# Modelling a minibinder against a Schistocerca tetratricopeptide repeat protein

The target was tetratricopeptide repeat protein 32-like isoform X3 from Schistocerca, possibly a single domain of it.

Target sequence: MTSTNERRQLEMELTDLIDAENLRGKDAALAYNNRGHLRYLQVNFDGAIEDYDKAIANDPDLAVAYYNRGTVFYRLGKFEDALTDMEQAVRLEAKNGEFAEGLTACLTKKNQVIAK

Starting minibinder: MKKKLTKKEKRKEFEKFVKRIAKILEKIDPKPGKAAFLLSNFYFFLRKRLGISKEEFKKFLKERFGDFFEKNPEVLEKFDKQ

The predicted pose of the binder on its target:
């Protein structure tokens, strides 16, 4: 049994929780952010983005949701979209080193593309 | 349906989650980010169903699974950032 099967199991449990509970605000945002990340780890990038969008819609101040969505955009080569999200994550949590590293990575890639 | 649980019932439910956590932590792998993320999912369920705080959950993890976290110190660090 692989960790992939366990991620799918957790995704199903989160889906059941989202469907069964009337989650709102921060709890809804966290549930969607977590399912989005499980989808990302299973290489379901479209599903991950949809869930991160829902997380942000439920809590626009959830910095990690922007960081996670920016990571997906980065993996997709959408560096301008990734940069926008990483900037927002840093703006919301300026002292988070992981978000700052994500922003730096996006800036580096954007500059490499432009320098052609 | 959301139920109000007695203190004893909450303890029983918590122990059931502990068994699930133990099985996942015994998995072959590894990677600190993956482990931290799986723990964040269990914390979310424990918060919603039992009202446990993040600090209470971290204290429990250190007490019950101390050997794992001694071998994998990055896991709690990454969990705490989430």
């Amino acid at each position: 049994m692989t960790s992939t099967n366990e991620r799918r199991q957790l995704e199903m449990e989160l889906t059941d929780l989202i469907d069964a509970e009337n989650l709102r605000g921060k709890d809804a945002a966290l549930a969607y952010n977590n399912r989005g990340h499980l989808r990302y780890l299973q290489v379901n990038f479209d599903g991950a983005i949809e869930d991160y969008d829902k997380a942000i819609a439920n809590d626009p101040d959830l910095a990690v949701a922007y960081y996670n969505r920016g990571t997906v955009f980065y993996r997709l080569g959408k560096f301008e979209d990734a940069l926008t999200d990483m900037e927002q994550a840093v703006r919301l949590e300026a002292k988070n080193g992981e978000f700052a590293e994500g922003l730096t990575a996006c800036l580096t890639k954007k500059n490499q593309v432009i320098a052609k | 349906m959301k139920k109000k649980l007695t203190k004893k019932e909450k303890r029983k439910e918590f122990e059931k989650f502990v068994k699930r956590i133990a099985k996942i932590l015994e998995k072959i792998d590894p990677k600190p980010g993956k482990a931290a993320f799986l723990l964040s999912n269990f914390y979310f369920f424990l918060r919603k169903r039992l009202g446990i705080s993040k600090e209470e959950f971290k204290k429990f993890l250190k007490e019950r699974f101390g050997d794992f976290f001694e071998k994998n110190p990055e896991v709690l660090e990454k969990f705490d950032k989430q």

All structures and changes in binding described here are computer predictions, and none was measured.

## The aromatic residues of helix 2 and the adjacent loop

Step 1 applied p.Phe44Tyr to the starting design, which served as the first incumbent, or design to beat. Phe44, in the binder's second helix, lay against a nonpolar patch formed by target Leu14, Leu17, Leu30 and Ala31. The variant ranked lower, and the model could not place it reliably on the target. Tyrosine differs from phenylalanine only by a hydroxyl, which probably lacked either room or a hydrogen-bonding partner in these surroundings.

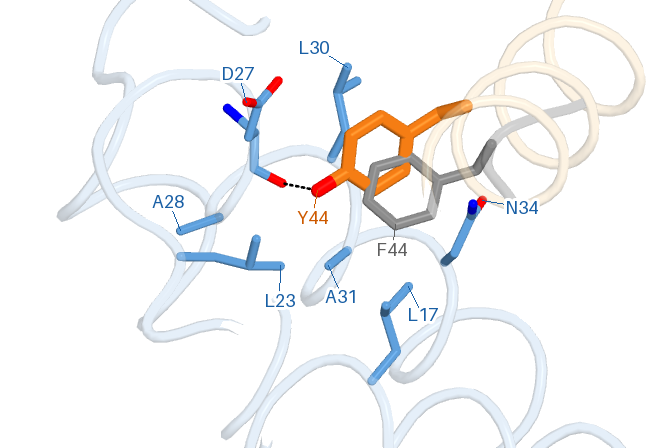
Close-up of p.Phe44Tyr with target Leu17, Leu30 and Ala31, showing the old side chain in gray, the new one in orange and target residues in blue. These views use one predicted model apiece and draw its polar contacts as dashes; some don't hold up in repeat predictions, and the text doesn't count them.

Step 2 combined p.Phe37Tyr + p.Leu38Ile, also in helix 2. Binder Phe37 rested on target Asn34, His37, Leu38 and Leu41, while binder Leu38 only grazed target Leu10. Predicted affinity was lower, and no dependable binding geometry emerged. The added hydroxyl or the branching of isoleucine close to the backbone could have been responsible, but the pair did not separate them.

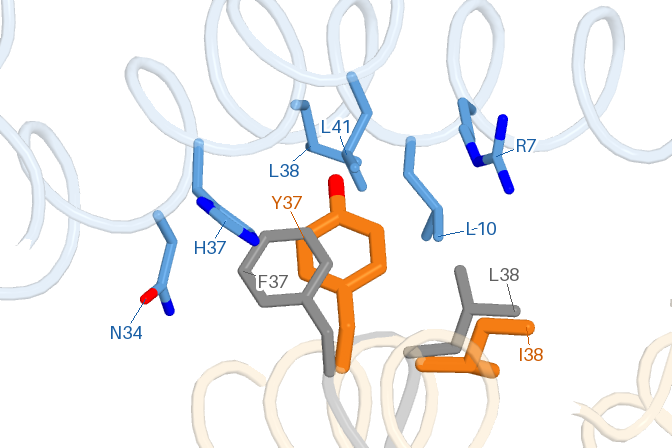
The p.Phe37Tyr + p.Leu38Ile variant laid onto the incumbent's pose, with target Leu10, Asn34, His37, Leu38 and Leu41.

Step 3 introduced p.Lys27Gln in the loop between the binder's first two helices, where the lysine brushed target Met1, Thr2 and Ser3. The ranking was essentially unchanged, and the starting design stayed. Gln27 made similarly faint contact with target Thr2 and Ser3, so removing the positive charge seemed to matter little on its own.

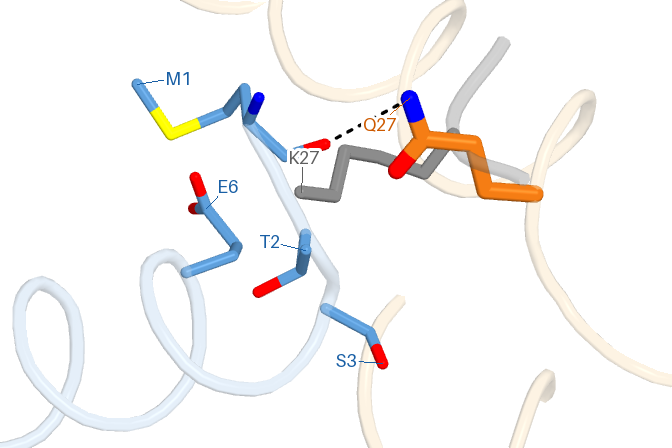
The p.Lys27Gln mutation beside target Met1, Thr2, Ser3 and Glu6.

In step 4, p.Phe45Tyr altered a helix 2 ring that leaned on target Glu13, Leu14 and Leu17. The modelled interaction got weaker, and the position of the binder became uncertain. A plausible reason was that this largely nonpolar spot accommodated neither the extra length nor the polarity of a hydroxyl.

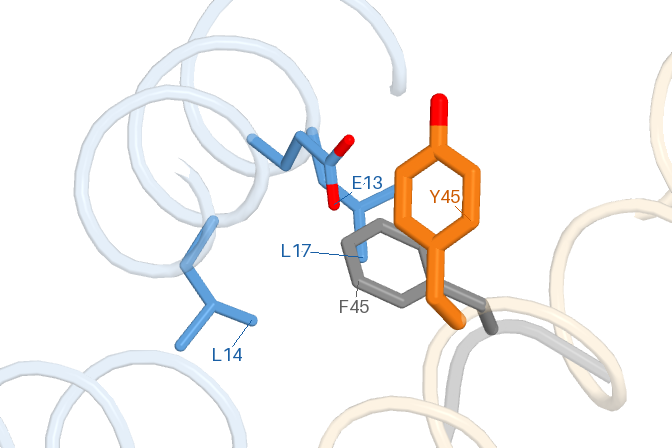
The p.Phe45Tyr mutation with target Glu13, Leu14 and Leu17.

Step 5 tested p.Phe37His, changing the ring that covered target Asn34, His37, Leu38 and Leu41. This variant ranked worse and gave no trustworthy model of the complex. Histidine is flat and aromatic too, but it is smaller and much more polar, and probably made a poorer partner for the target's leucines.

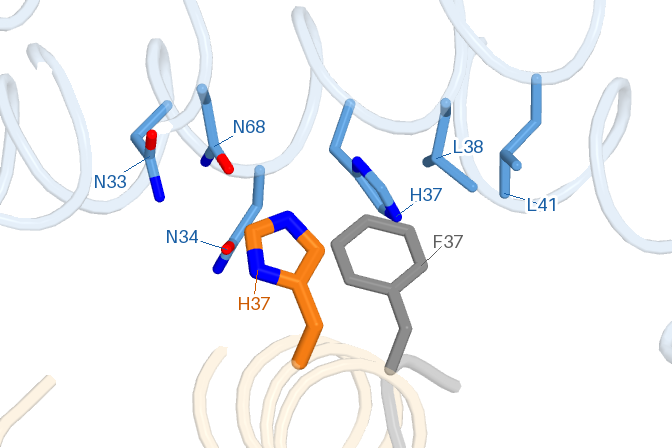
The p.Phe37His mutation near target Asn34, His37, Leu38 and Leu41.

Step 6 placed p.Phe37Ile over that same patch. Predicted affinity stayed about level, so the incumbent kept its place. Ile37 reached only target His37 and Leu41, but binder Lys34 picked up a contact with target Leu41, and binder Asn41 with target Leu38. The neighbors may have compensated for the smaller hydrophobic side chain.

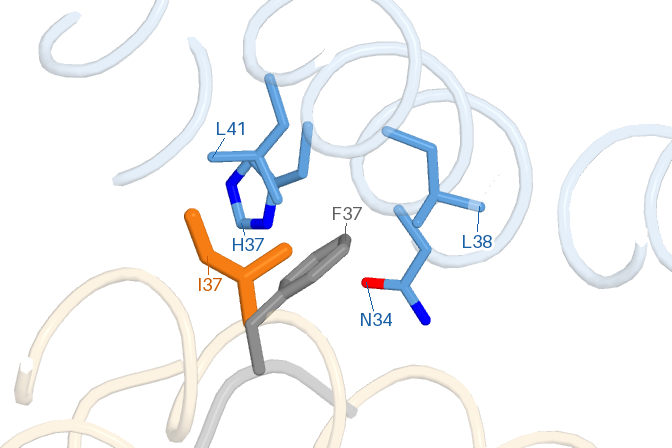
The p.Phe37Ile mutation with target Asn34, His37, Leu38 and Leu41.

## Around the target's N-terminal helix and the hydrophobic patches

Step 7 made p.Lys34Gln in helix 2, where the binder's lysine sat close to another positive charge, target Arg7. The mutation was predicted to stabilize the complex, and the variant became the incumbent. Gln34 formed a hydrogen bond with that arginine. The gain probably came from trading repulsion for a neutral amide, whose oxygen can accept a hydrogen bond.

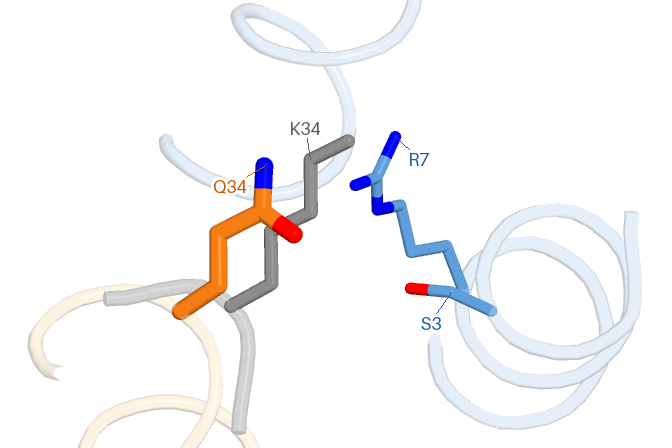
The p.Lys34Gln mutation beside target Ser3 and Arg7.

Step 8 repeated p.Phe37Ile, now alongside Gln34, with the original ring still lying on target Asn34, His37, Leu38 and Leu41. This time the variant ranked far lower, with no reliable placement on the target. In step 6, binder Lys34 had made one of the compensating contacts, and perhaps glutamine could not do the same. That explanation was untested, but the two steps showed why a neutral mutation needs checking again when its neighbors change.

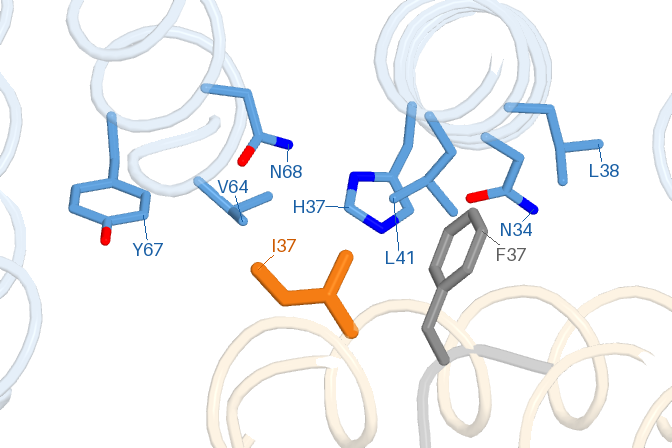
The p.Phe37Ile mutation near target Asn34, His37, Leu38, Leu41 and Tyr67.

Step 9 brought p.Lys27Glu to the loop, whose lysine had no persistent contact with the target in this incumbent. Predicted affinity was higher, and Glu27 was carried forward with Gln34. The glutamate settled against target Thr2. A negative charge often suits the start of a helix, where backbone NH groups are exposed, and Thr2 and Ser3 offered hydroxyls as well. This could explain why glutamate helped where neutral glutamine had not.

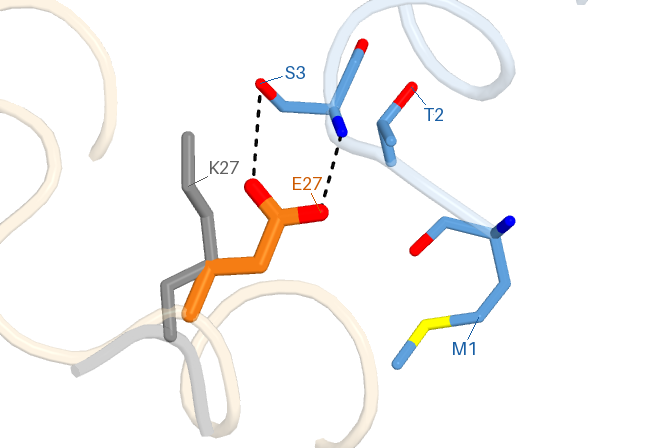
The p.Lys27Glu mutation beside target Met1, Thr2 and Ser3.

In step 10, p.Phe44Leu replaced the binder ring seated on target Leu14, Leu17 and Ala31. The modelled interaction got much weaker, and no convincing arrangement of the two proteins was found. Leucine is nonpolar but shorter and not flat. Together with the tyrosine result, this suggested a site that selected for shape as well as hydrophobicity.

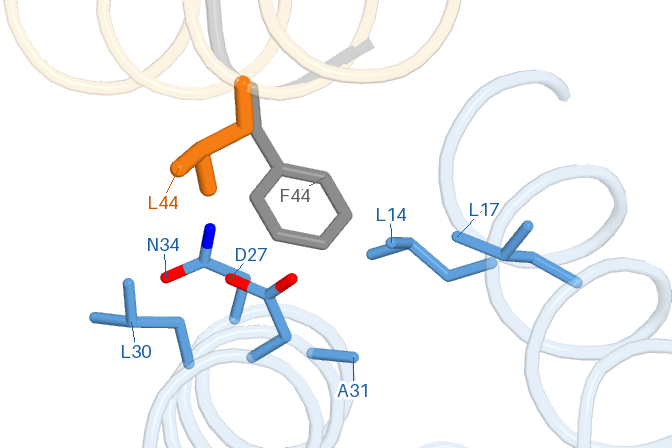
The p.Phe44Leu variant laid onto the incumbent's pose, with target Leu14, Leu17, Leu30 and Ala31.

Step 11 paired p.Glu27Tyr + p.Phe37Leu. The binder's glutamate had touched target Thr2, and its phenylalanine had covered target Asn34, His37, Leu38 and Leu41. The pair ranked far worse and left the binding geometry unresolved. Loss of the loop's charge, loss of the ring, or both could have accounted for the drop.

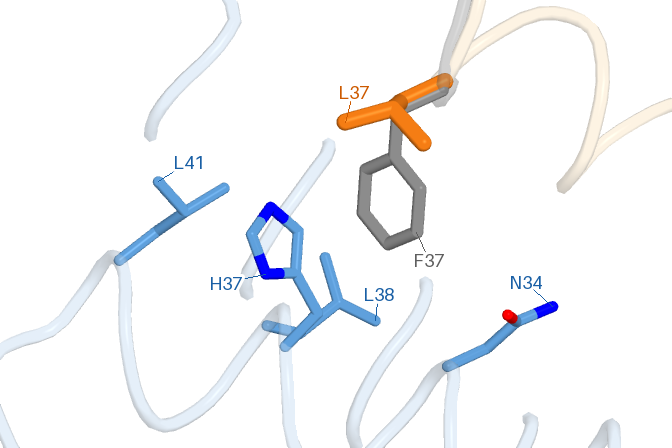
The p.Phe37Leu mutation, from a variant laid onto the incumbent's pose, with target Asn34, His37, Leu38 and Leu41.

Step 12 used p.Glu27Ala alone to shorten the side chain that met target Thr2. Predicted affinity was much lower. Ala27 held no lasting contact with the target, and binder Ile24 lost its contact with target Ser3. The glutamate therefore appeared to help hold this whole stretch of the binder against the target's N-terminus.

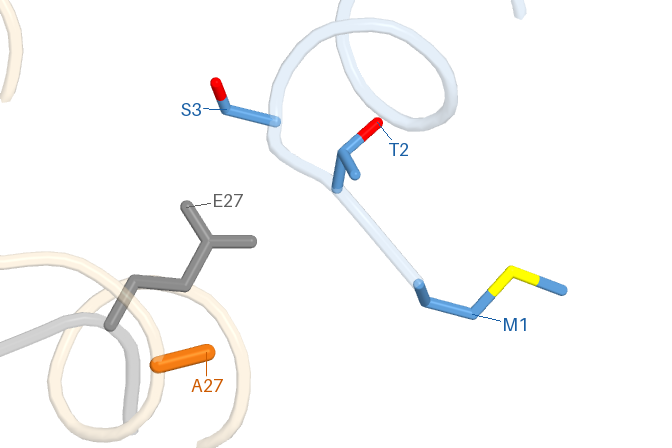
The p.Glu27Ala mutation beside target Met1, Thr2 and Ser3.

Step 13 joined p.Lys23Thr + p.Phe44Tyr. Lys23, in the binder's first helix, skimmed target Met1, while Phe44 sat on target Leu14, Leu17 and Ala31. The combination was predicted to destabilize the complex greatly, and the model offered no firm placement. Tyr44 was the likelier cause, having lowered the ranking alone in step 1, although a contribution from Thr23 could not be excluded.

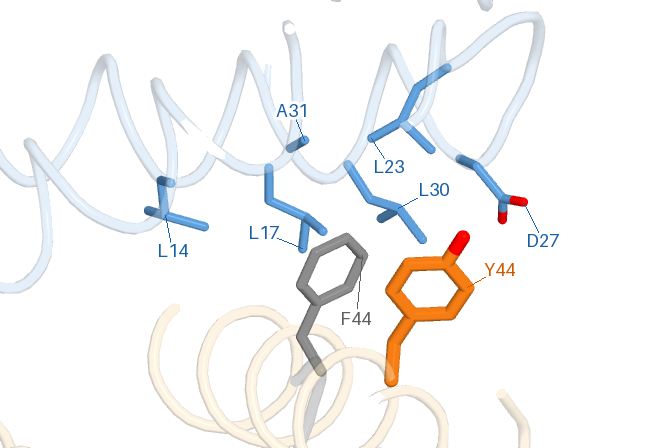
The p.Phe44Tyr mutation with target Leu14, Leu17, Leu30 and Ala31.

Step 14 tried p.Glu27Leu, exchanging the acid next to target Thr2 for a nonpolar side chain of similar size. The variant ranked much lower. Leu27 still touched Thr2, yet the contact between binder Ile24 and target Ser3 disappeared, as it had with alanine. Filling the space was apparently not enough, which pointed to the carboxylate as the useful feature.

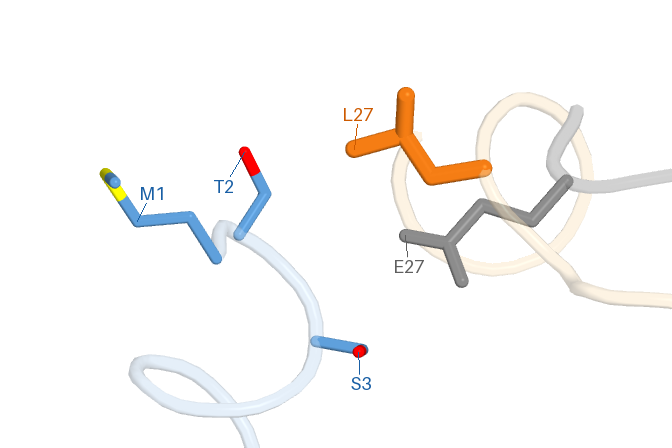
The p.Glu27Leu mutation beside target Met1, Thr2 and Ser3.

## Along helix 2, toward target Leu17 and Asp27

Step 15 introduced p.Ala35Val + p.Lys48Ile. Binder Ala35 had no regular contact with the target, whereas binder Lys48 formed a salt bridge with target Asp27. The modelled interaction got stronger, and both mutations entered the incumbent.

Val35 also stayed out of steady contact. Ile48 nestled against target Leu17 and Asp27, and binder Leu38 gained a contact with target Ser3. Exposed salt bridges often contribute little because water competes for both charges, so extending the nonpolar surface may have been a good trade. However, valine could have acted indirectly, and neither mutation was tested alone.

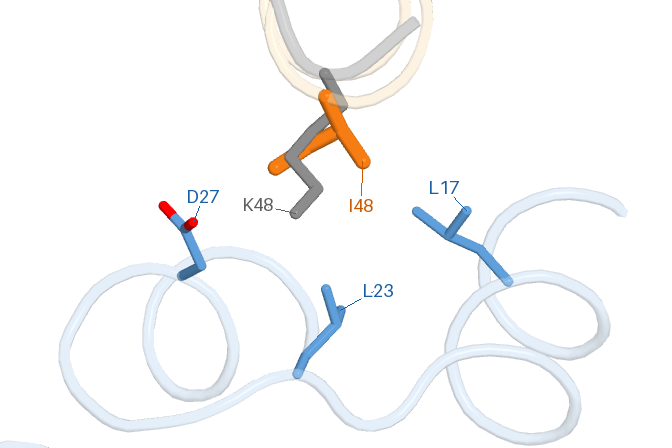
The p.Lys48Ile mutation with target Leu17, Leu23 and Asp27.

Step 16 made p.Phe45Ile, at a binder ring that now spanned target Leu10, Glu13, Leu14 and Leu17. The variant ranked higher and took over as the incumbent.

Ile45 touched the same residues only lightly, and contacts shifted elsewhere. Binder Lys23 met target Thr2, binder Ile48 reached target Glu21, and binder Arg49 lay against target Leu17. Meanwhile, binder Gln34 lost its hydrogen bond to target Arg7, and binder Leu38 left target Ser3. The smaller side chain may have let the binder settle into a better overall fit, a reading consistent with the poorer result for bulky tyrosine.

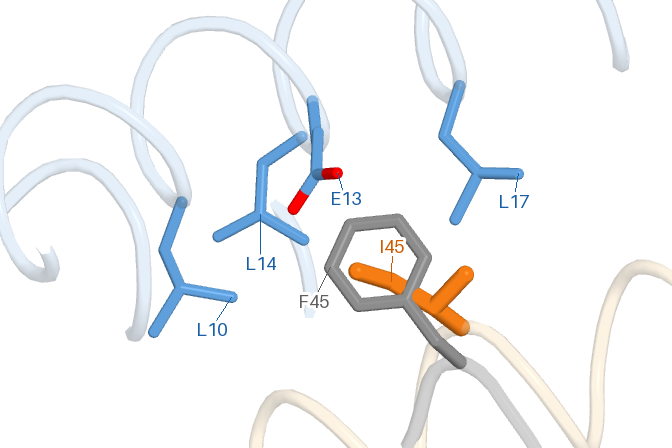
The p.Phe45Ile mutation with target Leu10, Glu13, Leu14 and Leu17.

Step 17 combined p.Lys23Ser + p.Asn41Arg. Binder Lys23 rested on target Thr2, and binder Asn41 touched target Leu10 while hydrogen bonding to target Asn34. Predicted affinity was lower, and the pair was dropped.

Ser23 made no sustained contact, and Arg41 lay against target Leu10 and Asn34 without the hydrogen bond. Binder Phe37 also lost touch with target Asn34, although binder Gln34 gained a hydrogen bond to target Ser3. The long arginine may have disturbed a snug site, but the shortened residue 23 could equally have contributed.

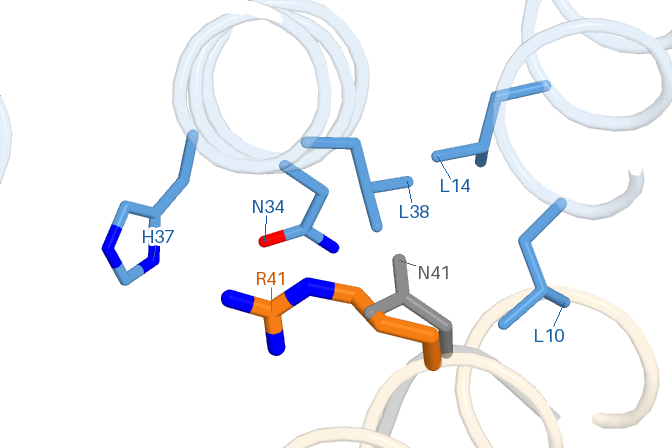
The p.Asn41Arg mutation with target Leu10, Leu14, Asn34, His37 and Leu38.

Step 18 tested p.Arg47Tyr, where the binder's arginine formed a salt bridge with target Asp27. The two designs ranked about equally, and Arg47 was retained. Tyr47 leaned on the aspartate and hydrogen bonded to it, apparently making up for the lost charge pair.

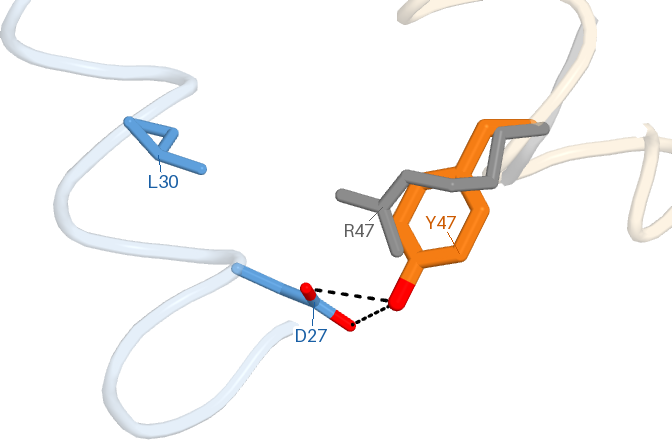
The p.Arg47Tyr mutation with target Asp27 and Leu30.

## The resulting interface

The best design overall came from step 16 and carried p.Lys27Glu + p.Lys34Gln + p.Ala35Val + p.Phe45Ile + p.Lys48Ile. It ranked far better than the starting design, and its interface was predicted with confidence.

Final minibinder: MKKKLTKKEKRKEFEKFVKRIAKILEEIDPKPGQVAFLLSNFYFILRIRLGISKEEFKKFLKERFGDFFEKNPEVLEKFDKQ

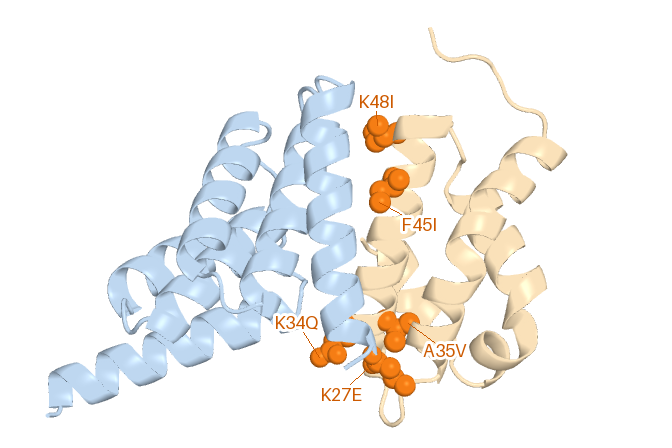
The whole final complex, with the target in pale blue, the binder in pale orange and side chains that differ from the start as orange spheres.

The predictions favored an interface built on two phenylalanines in the binder's helix 2. Phe44 covered target Leu14, Leu17, Leu23, Leu30 and Ala31, and neither tyrosine nor leucine could stand in for it. Phe37 covered target Asn34, His37, Leu38 and Leu41, where histidine ranked worse and isoleucine was tolerated only in the starting design. Nearby, the model preferred compact, nonpolar isoleucine at binder position 45 and disfavored tyrosine. It also favored Ile48, near target Leu17 and Leu23, though only as tested with Val35.

At the target's N-terminus, the predictions favored an acid at binder position 27, where alanine and leucine were costly. In the final model, Glu27 hydrogen bonded to both the side chain and the backbone of target Ser3. Neutral glutamine was preferred to lysine at binder position 34, near target Arg7, although its hydrogen bond did not last. Opposite target Asp27, binder position 47 accepted either arginine or tyrosine, both hydrogen-bond donors.

Binder Asn41 kept its hydrogen bond to target Asn34. Binder Arg20 formed salt bridges with target Glu6 and Glu13, and binder Phe42 rested on target Glu6 and Leu10, but neither was varied. Overall, the predictions favored keeping the two anchoring rings and the loop's acid, while avoiding polar rings on the leucine-rich patches and a positive charge beside target Arg7.